# Reading a nanobody interface on a VapC45 PIN-like domain

The target is a VapC45 PIN-like domain-containing protein from Hyphomicrobiales, possibly one domain of it. The site comprises a short strand, its flanking loops and nearby helices.

Target sequence: MDRVLSAEGRWIVISSDWRITRNKAEYNAFRSSHLVGFFLSKGLYQSPLTKQIERVLALWQAIETQAGLVQGGAMFELSMTSTRVKQL

Starting binder, a 124-residue nanobody: QVQLVESGGGLVQAGGSLRLSCAASGFTSDLLAMAWFRRAPGKEREFVAAILFFGSLEFYTDSVKGRFTISRDHAKNTVSLQMNSLRPEDTAVYYCAAHAFARGWRRLYAKAYWGQGTRVTVSA

The predicted pose of the binder on its target:
């Protein structure tokens, strides 16, 4: 079930599907949505789910902060080691 | 409906110990984690420790490894943070968080619920 992220930090969308950033139709559809996407870097999306969750928790304050500040359609990258999320 | 109740904060001297507790209710997610975050004066909240309910997996930020232990009461959705060898830089408001995860088609969804915070002050 897809849920739209609200400004009050409801459900955060985390994805490993980088086709969204590279396929023109998918990119335009995401940019027109109310979703804020956090995309896992290659090293991270190849890691076990437990490592992915560890990184999501370690970066959670940054994730929540950005999701509350940006408009729908914004996209960010999460990495294995960075202390920041990177806007795409 | 979702409730998080924290306790155990206080004033302690450097080198001392405190045990924080957090009781959670109203959750039904199969993928649940509980965590502690902290906010020092003038800083953003930062991750401290987490425990995953789907496995015996615990994670700690580097600065607390070996000093802090997160644990779960198996009978309830209650977690504790045992804080040993406390240092002045551990001074912060400590927040309990519950993170619910849900799987969708090619996506993972995450949501956090927050407690009110409990103050920990470590004096030199």
């Amino acid at each position: 079930m897809d849920r739209v992220l609200s400004a009050e930090g409801r459900w955060i969308v985390i994805s490993s599907d980088w086709r969204i950033t590279r396929n023109k139709a998918e990119y335009n559809a995401f940019r027109s949505s109310h979703l804020v996407g956090f995309f896992l870097s290659k090293g991270l999306y190849q890691s076990p789910l437990t490592k992915q969750i560890e990184r999501v928790l370690a970066l959670w304050q940054a994730i929540e902060t950005q999701a509350g500040l940006v408009q729908g359609g914004a996209m960010f990258e999460l990495s294995m080691t960075s202390t920041r999320v990177k806007q795409l | 409906q979702v409730q998080l109740v924290e306790s155990g904060g206080g004033l302690v001297q450097a080198g001392g110990s405190l045990r924080l507790s957090c009781a959670a209710s109203g959750f039904t997610s199969d993928l649940l984690a509980m965590a502690w975050f902290r906010r020092a004066p003038g800083k953003e909240r930062e991750f401290v420790a987490a425990i995953l309910f789907f496995g015996s997996l615990e994670f700690y930020t580097d600065s607390v490894k070996g000093r802090f232990t997160i644990s779960r009461d198996h009978a309830k959705n209650t977690v504790s943070l045992q804080m040993n060898s406390l240092r002045p830089e551990d001074t912060a408001v400590y927040y309990c968080a519950a993170h619910a995860f849900a799987r969708g088609w090619r996506r993972l969804y995450a949501k956090a619920y927050w407690g009110q915070g409990t103050r920990v002050t470590v004096s030199a």

Every structure and binding outcome here comes from computation rather than measurement. Numbering runs sequentially along each chain, not by an antibody scheme. Each step mutates the baseline, the best binder so far.

## CDR3 along the strand and helix

Q: With A110D, is the binder predicted to become less sticky toward the target?

A: Yes, far less. Binder A110, in CDR3, makes a backbone hydrogen bond with target I12 and rests against target W60. The variant cannot be placed reliably, plausibly because burying a charge here is costly.

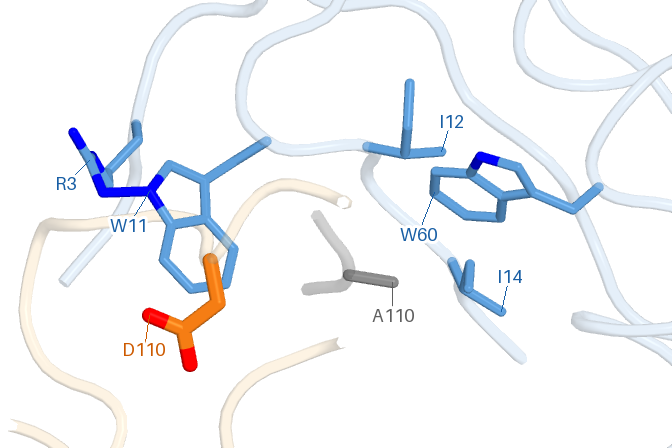
A110D laid onto the earlier pose, with the old side chain gray, the new one orange, and target residues including I12 and W60 blue. The close-ups each come from a single predicted structure, whose polar contacts are dashed; a bond that most other predictions lack is treated as absent in the text.

Q: Is predicted binding better after A102R, or not?

A: Better, yes, and A102R enters the baseline. This CDR3 residue still touches target W11 and adds a salt bridge to target E8, which may explain the gain.

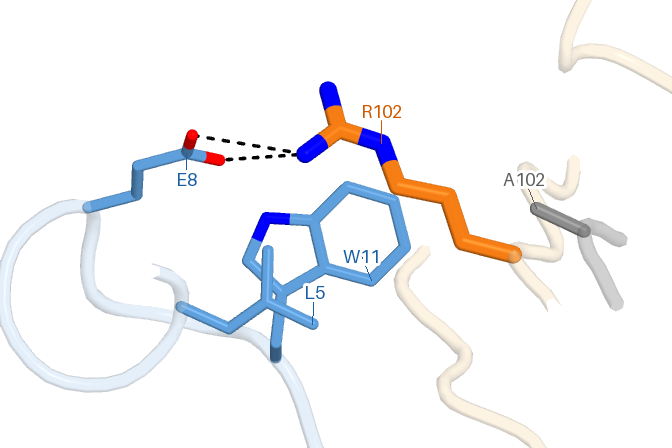
A102R beside target L5, E8 and W11.

Q: Would A112F be considered an affinity-maturing mutation?

A: No, it sharply erodes predicted affinity. In CDR3, alanine touches target W60, while phenylalanine also reaches target I12, I63 and E64. However, binder R45 loses target Q61 and binder F47 loses target L57, suggesting that the bulk displaces the framework.

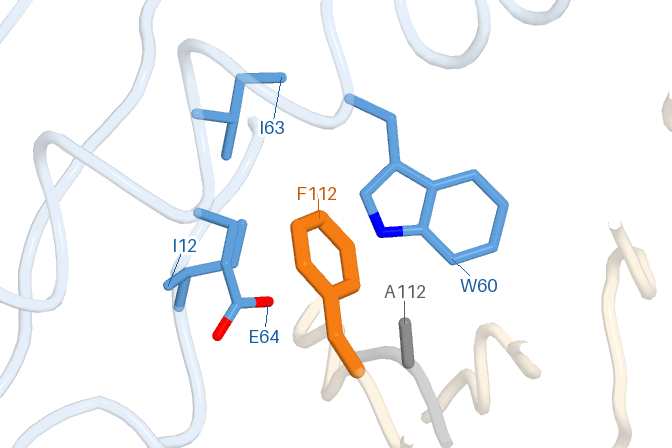
A112F among target I12, W60, I63 and E64.

Q: The T28D/L108Y variant and the baseline are predicted to bind about equally. True or false?

A: False; the variant is predicted to bind better, and both mutations carry forward. CDR1 position 28 has no stable target contact either way. CDR3 position 108 keeps its backbone hydrogen bond to target I14 and now also packs against it. Neither mutation can be credited alone.

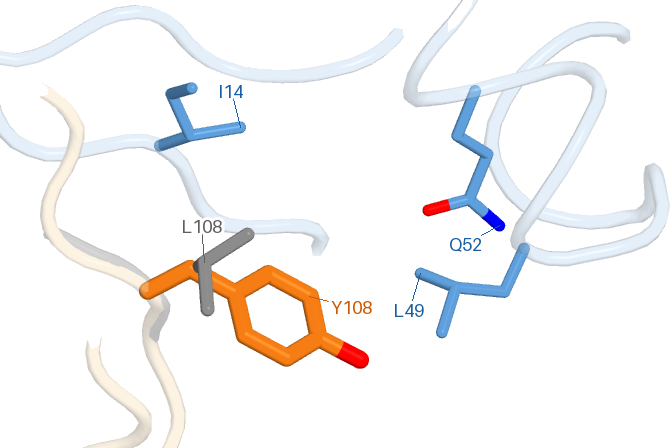
L108Y near target I14, L49 and Q52.

## CDR2 on the helix

Q: Does F59N do anything to binding at all?

A: Yes, it weakens predicted binding. Both residues at this CDR2 position touch target E54, but asparagine offers less packing surface, a possible cause. Salt bridges also change: binder R106 loses target E26, while binder R45 gains target E64.

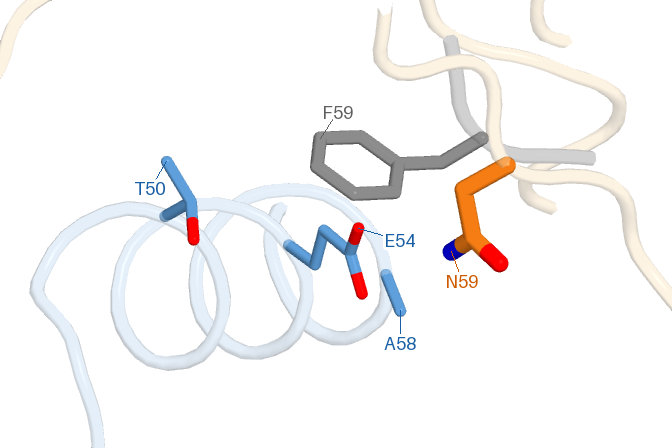
F59N near target T50, E54 and A58.

## The strand and its flanking loops

Q: Does R106E make this binder stickier to the target?

A: No, it is modelled as far less sticky. Binder R106, in CDR3, forms salt bridges with target D17 and E26, despite lying near target R19. Glutamate keeps the backbone hydrogen bond to target S15 but loses both bridges and probably repels D17.

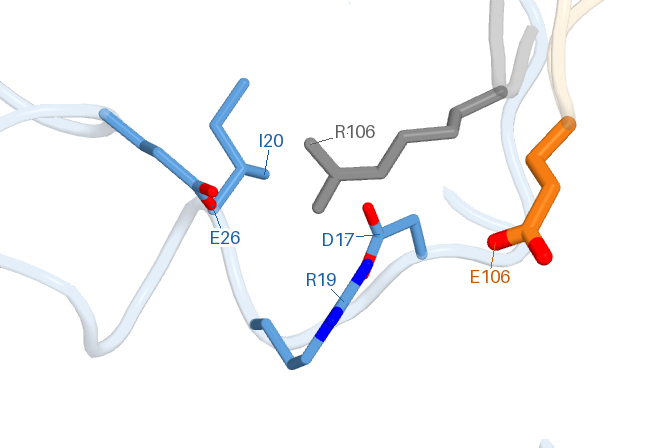
R106E with target D17, R19, I20 and E26.

Q: With Y108V, does the binder become less sticky?

A: No, it is predicted to be stickier, and it becomes the baseline. The backbone bond to target I14 persists while the packing there disappears, so contacts do not explain the gain. Valine's preference for strand geometry may help.

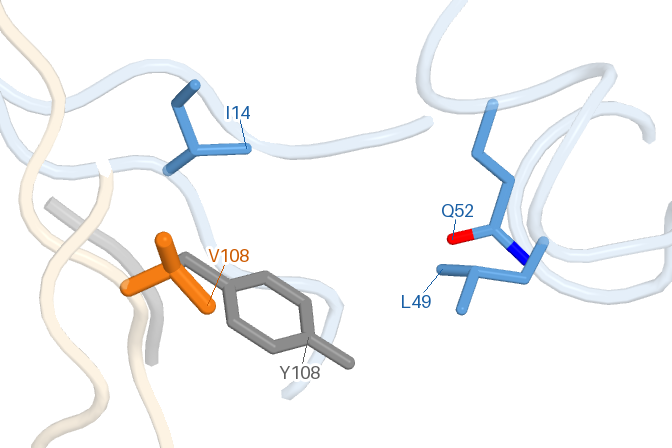
Y108V near target I14, L49 and Q52.

Q: Is binding better after R102L/K111E, or not?

A: It is predicted to be much worse. In the baseline's CDR3, R102 leans on target W11, now without the E8 bridge, and K111 touches target G9 and W11. The variant has no dependable pose. Removing two positive charges may matter, but the mutations' effects cannot be separated.

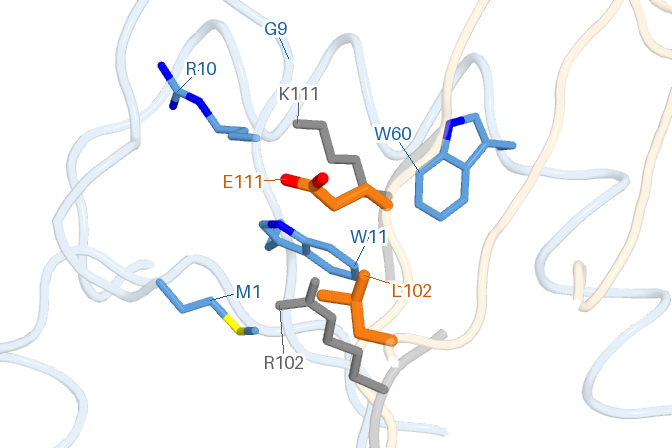
R102L/K111E laid onto the earlier pose, near target G9, R10 and W11.

Q: Would R106G count as affinity maturation?

A: No, computed affinity falls steeply. Glycine holds no lasting target contact, giving up both salt bridges and the bond to target S15. Together with R106E, this suggests that arginine contributes actively, beyond simply not being acidic.

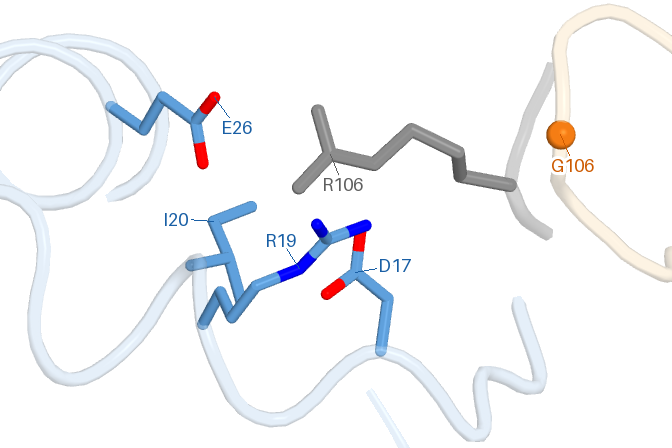
R106G with target D17, R19, I20 and E26.

Q: The F101Y variant and the baseline are predicted to bind about equally. True or false?

A: True, and the baseline stays. This CDR3 phenylalanine only grazes target I14 and L57, and tyrosine only brushes target W11. With so little contact, an added hydroxyl seems to matter little.

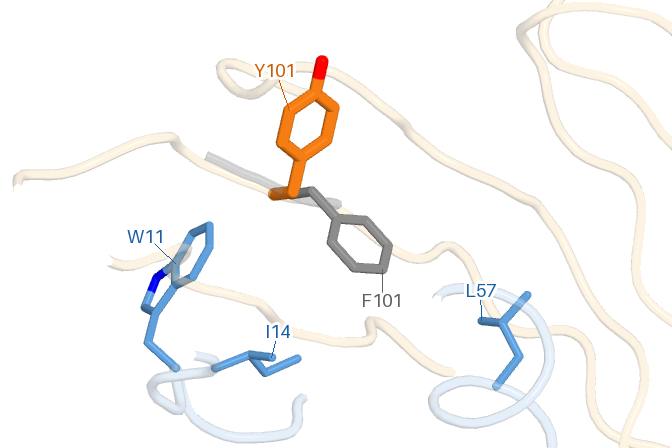
F101Y near target W11, I14 and L57.

## The helix face and the neighboring strand

Q: Does A50R do anything to binding?

A: Yes, it weakens modelled binding. Binder A50, in CDR2, hardly reaches target L57, whereas arginine packs against it and hydrogen-bonds to its backbone. Yet binder F47 loses that leucine and binder F37 loses target W60, so arginine may crowd its neighbors.

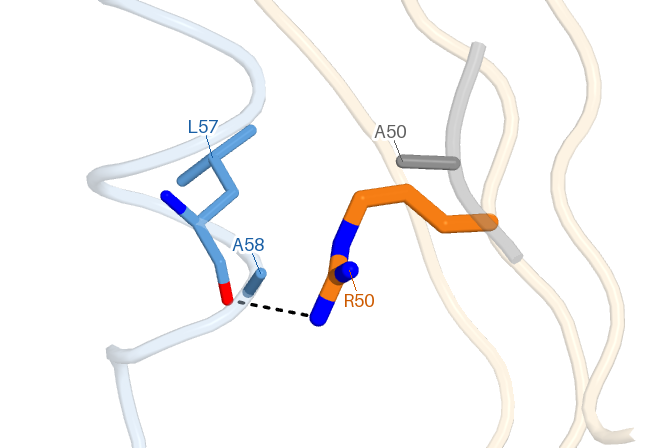
A50R beside target L57 and A58.

Q: Does Y109H make the binder stickier?

A: No, far less sticky by prediction. Binder Y109, in CDR3, lies across target W11 and V13. With histidine, no trustworthy pose emerges; the smaller, more polar ring presumably covers this hydrophobic patch poorly.

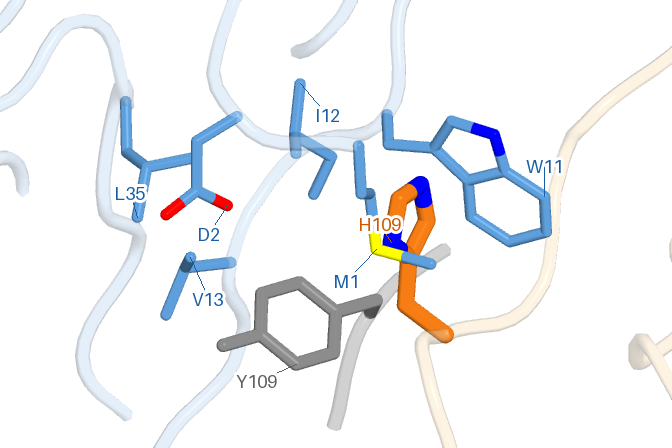
Y109H laid onto the earlier pose, near target D2, W11 and V13.

Q: With H99V, does the binder become less sticky?

A: Yes, it is expected to. Either residue at this CDR3 position contacts target L57 and W60. However, binder A100 loses target W11 and binder A110 stops packing against target I12, hinting that branched valine alters how the loop sits.

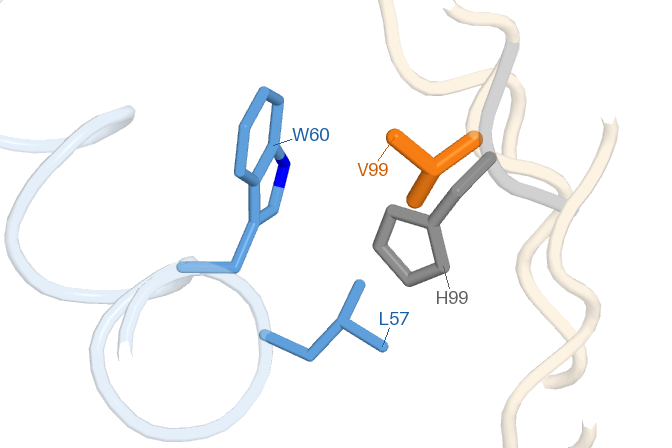
H99V against target L57 and W60.

Q: Is binding better after F59L/R102D, or not?

A: Not better; it is computed to be worse. Binder position 59 still touches target E54, and position 102 keeps target W11 while gaining a salt bridge to target R3. These contacts do not explain the decline, and either mutation could be responsible.

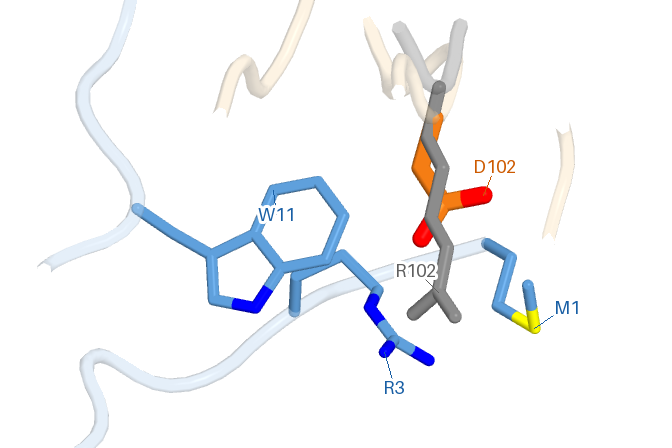
R102D near target M1, R3 and W11.

Q: Would R107Y be considered affinity-maturing?

A: No, it erodes predicted affinity. This CDR3 arginine rests on target V13, and tyrosine adds target I20 and F30. Neighboring binder R106 stops packing against target D17, which may offset the extra contact.

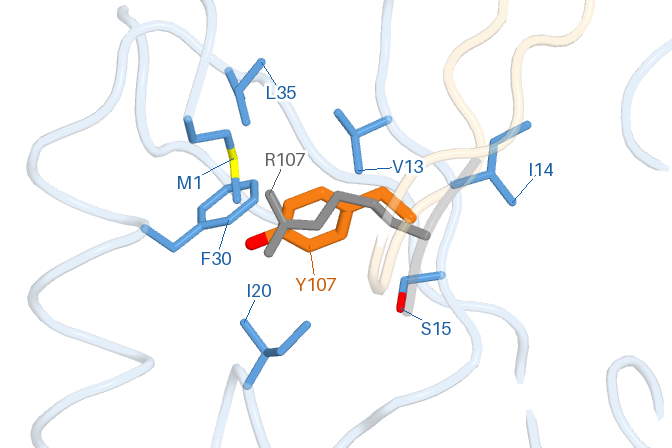
R107Y among target residues including V13, I20 and F30.

Q: The A50E variant and the baseline are predicted to bind about equally. True or false?

A: False; its predicted binding is far worse. Alanine sits just within reach of target L57, and the glutamate variant finds no convincing pose. Given A50R, this spot seems to disfavor long, charged side chains, and target E54 may also repel an acid.

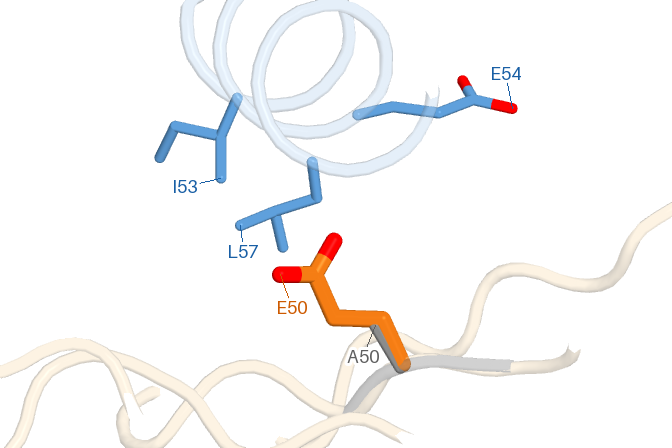
A50E laid onto the earlier pose, near target I53, E54 and L57.

Q: Does K111P affect binding at all?

A: Yes, it greatly weakens predicted binding. Lysine lies against target G9 and W11, while the proline variant's placement is uncertain. Proline restricts the backbone and lacks an amide hydrogen, so it could disrupt the adjacent pairing of binder A110 with target I12.

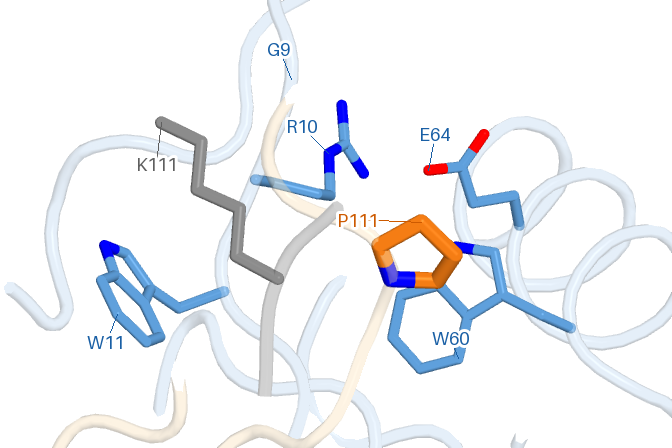
K111P laid onto the earlier pose, near target G9, R10 and W11.

Q: Does R107A/A112L make the binder stickier?

A: No, it is modelled as much less sticky. Binder position 107 now only skims target V13, while position 112 touches target E64 as well as W60. The pose shifts, and binder H99, A100 and A110 each lose a packing contact. This echoes A112F, although the step isolates neither mutation.

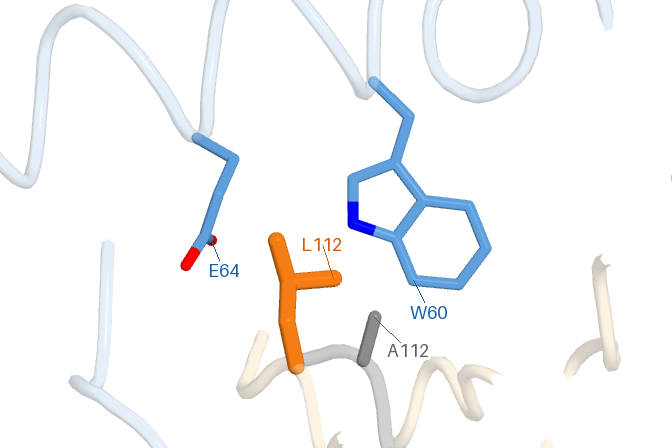
A112L beside target W60 and E64.

## The whole interface

The best design carries T28D/A102R/L108V relative to the start. It is predicted to bind far better, with a confidently modelled interface.

Final sequence: QVQLVESGGGLVQAGGSLRLSCAASGFDSDLLAMAWFRRAPGKEREFVAAILFFGSLEFYTDSVKGRFTISRDHAKNTVSLQMNSLRPEDTAVYYCAAHAFRRGWRRVYAKAYWGQGTRVTVSA

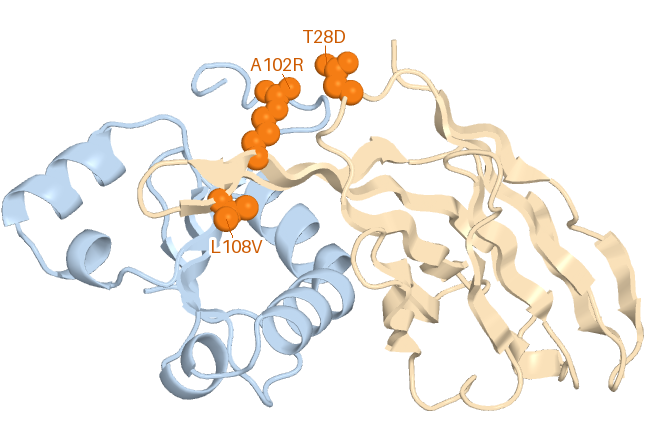
The final complex, with the target pale blue, the binder pale orange and the side chains that differ from the start as orange spheres.

The predictions favor a CDR3 that pairs with the target strand, through backbone bonds from binder positions 108 and 110 to target I14 and I12. In the binder, they favor valine over tyrosine at 108, tyrosine at 109 across target W11 and V13, arginine at 102 beside target W11, and arginine at 106 facing target D17 and E26.

On the helix, they favor keeping binder F59 and H99, with small residues at 50 and 112. These appear to leave room for binder F37, R45, F47 and W114 to meet the surface around target L57 and W60.

They disfavor acids at binder positions 50, 106 and 110, proline at 111, and added bulk that wins new contacts at the expense of existing ones.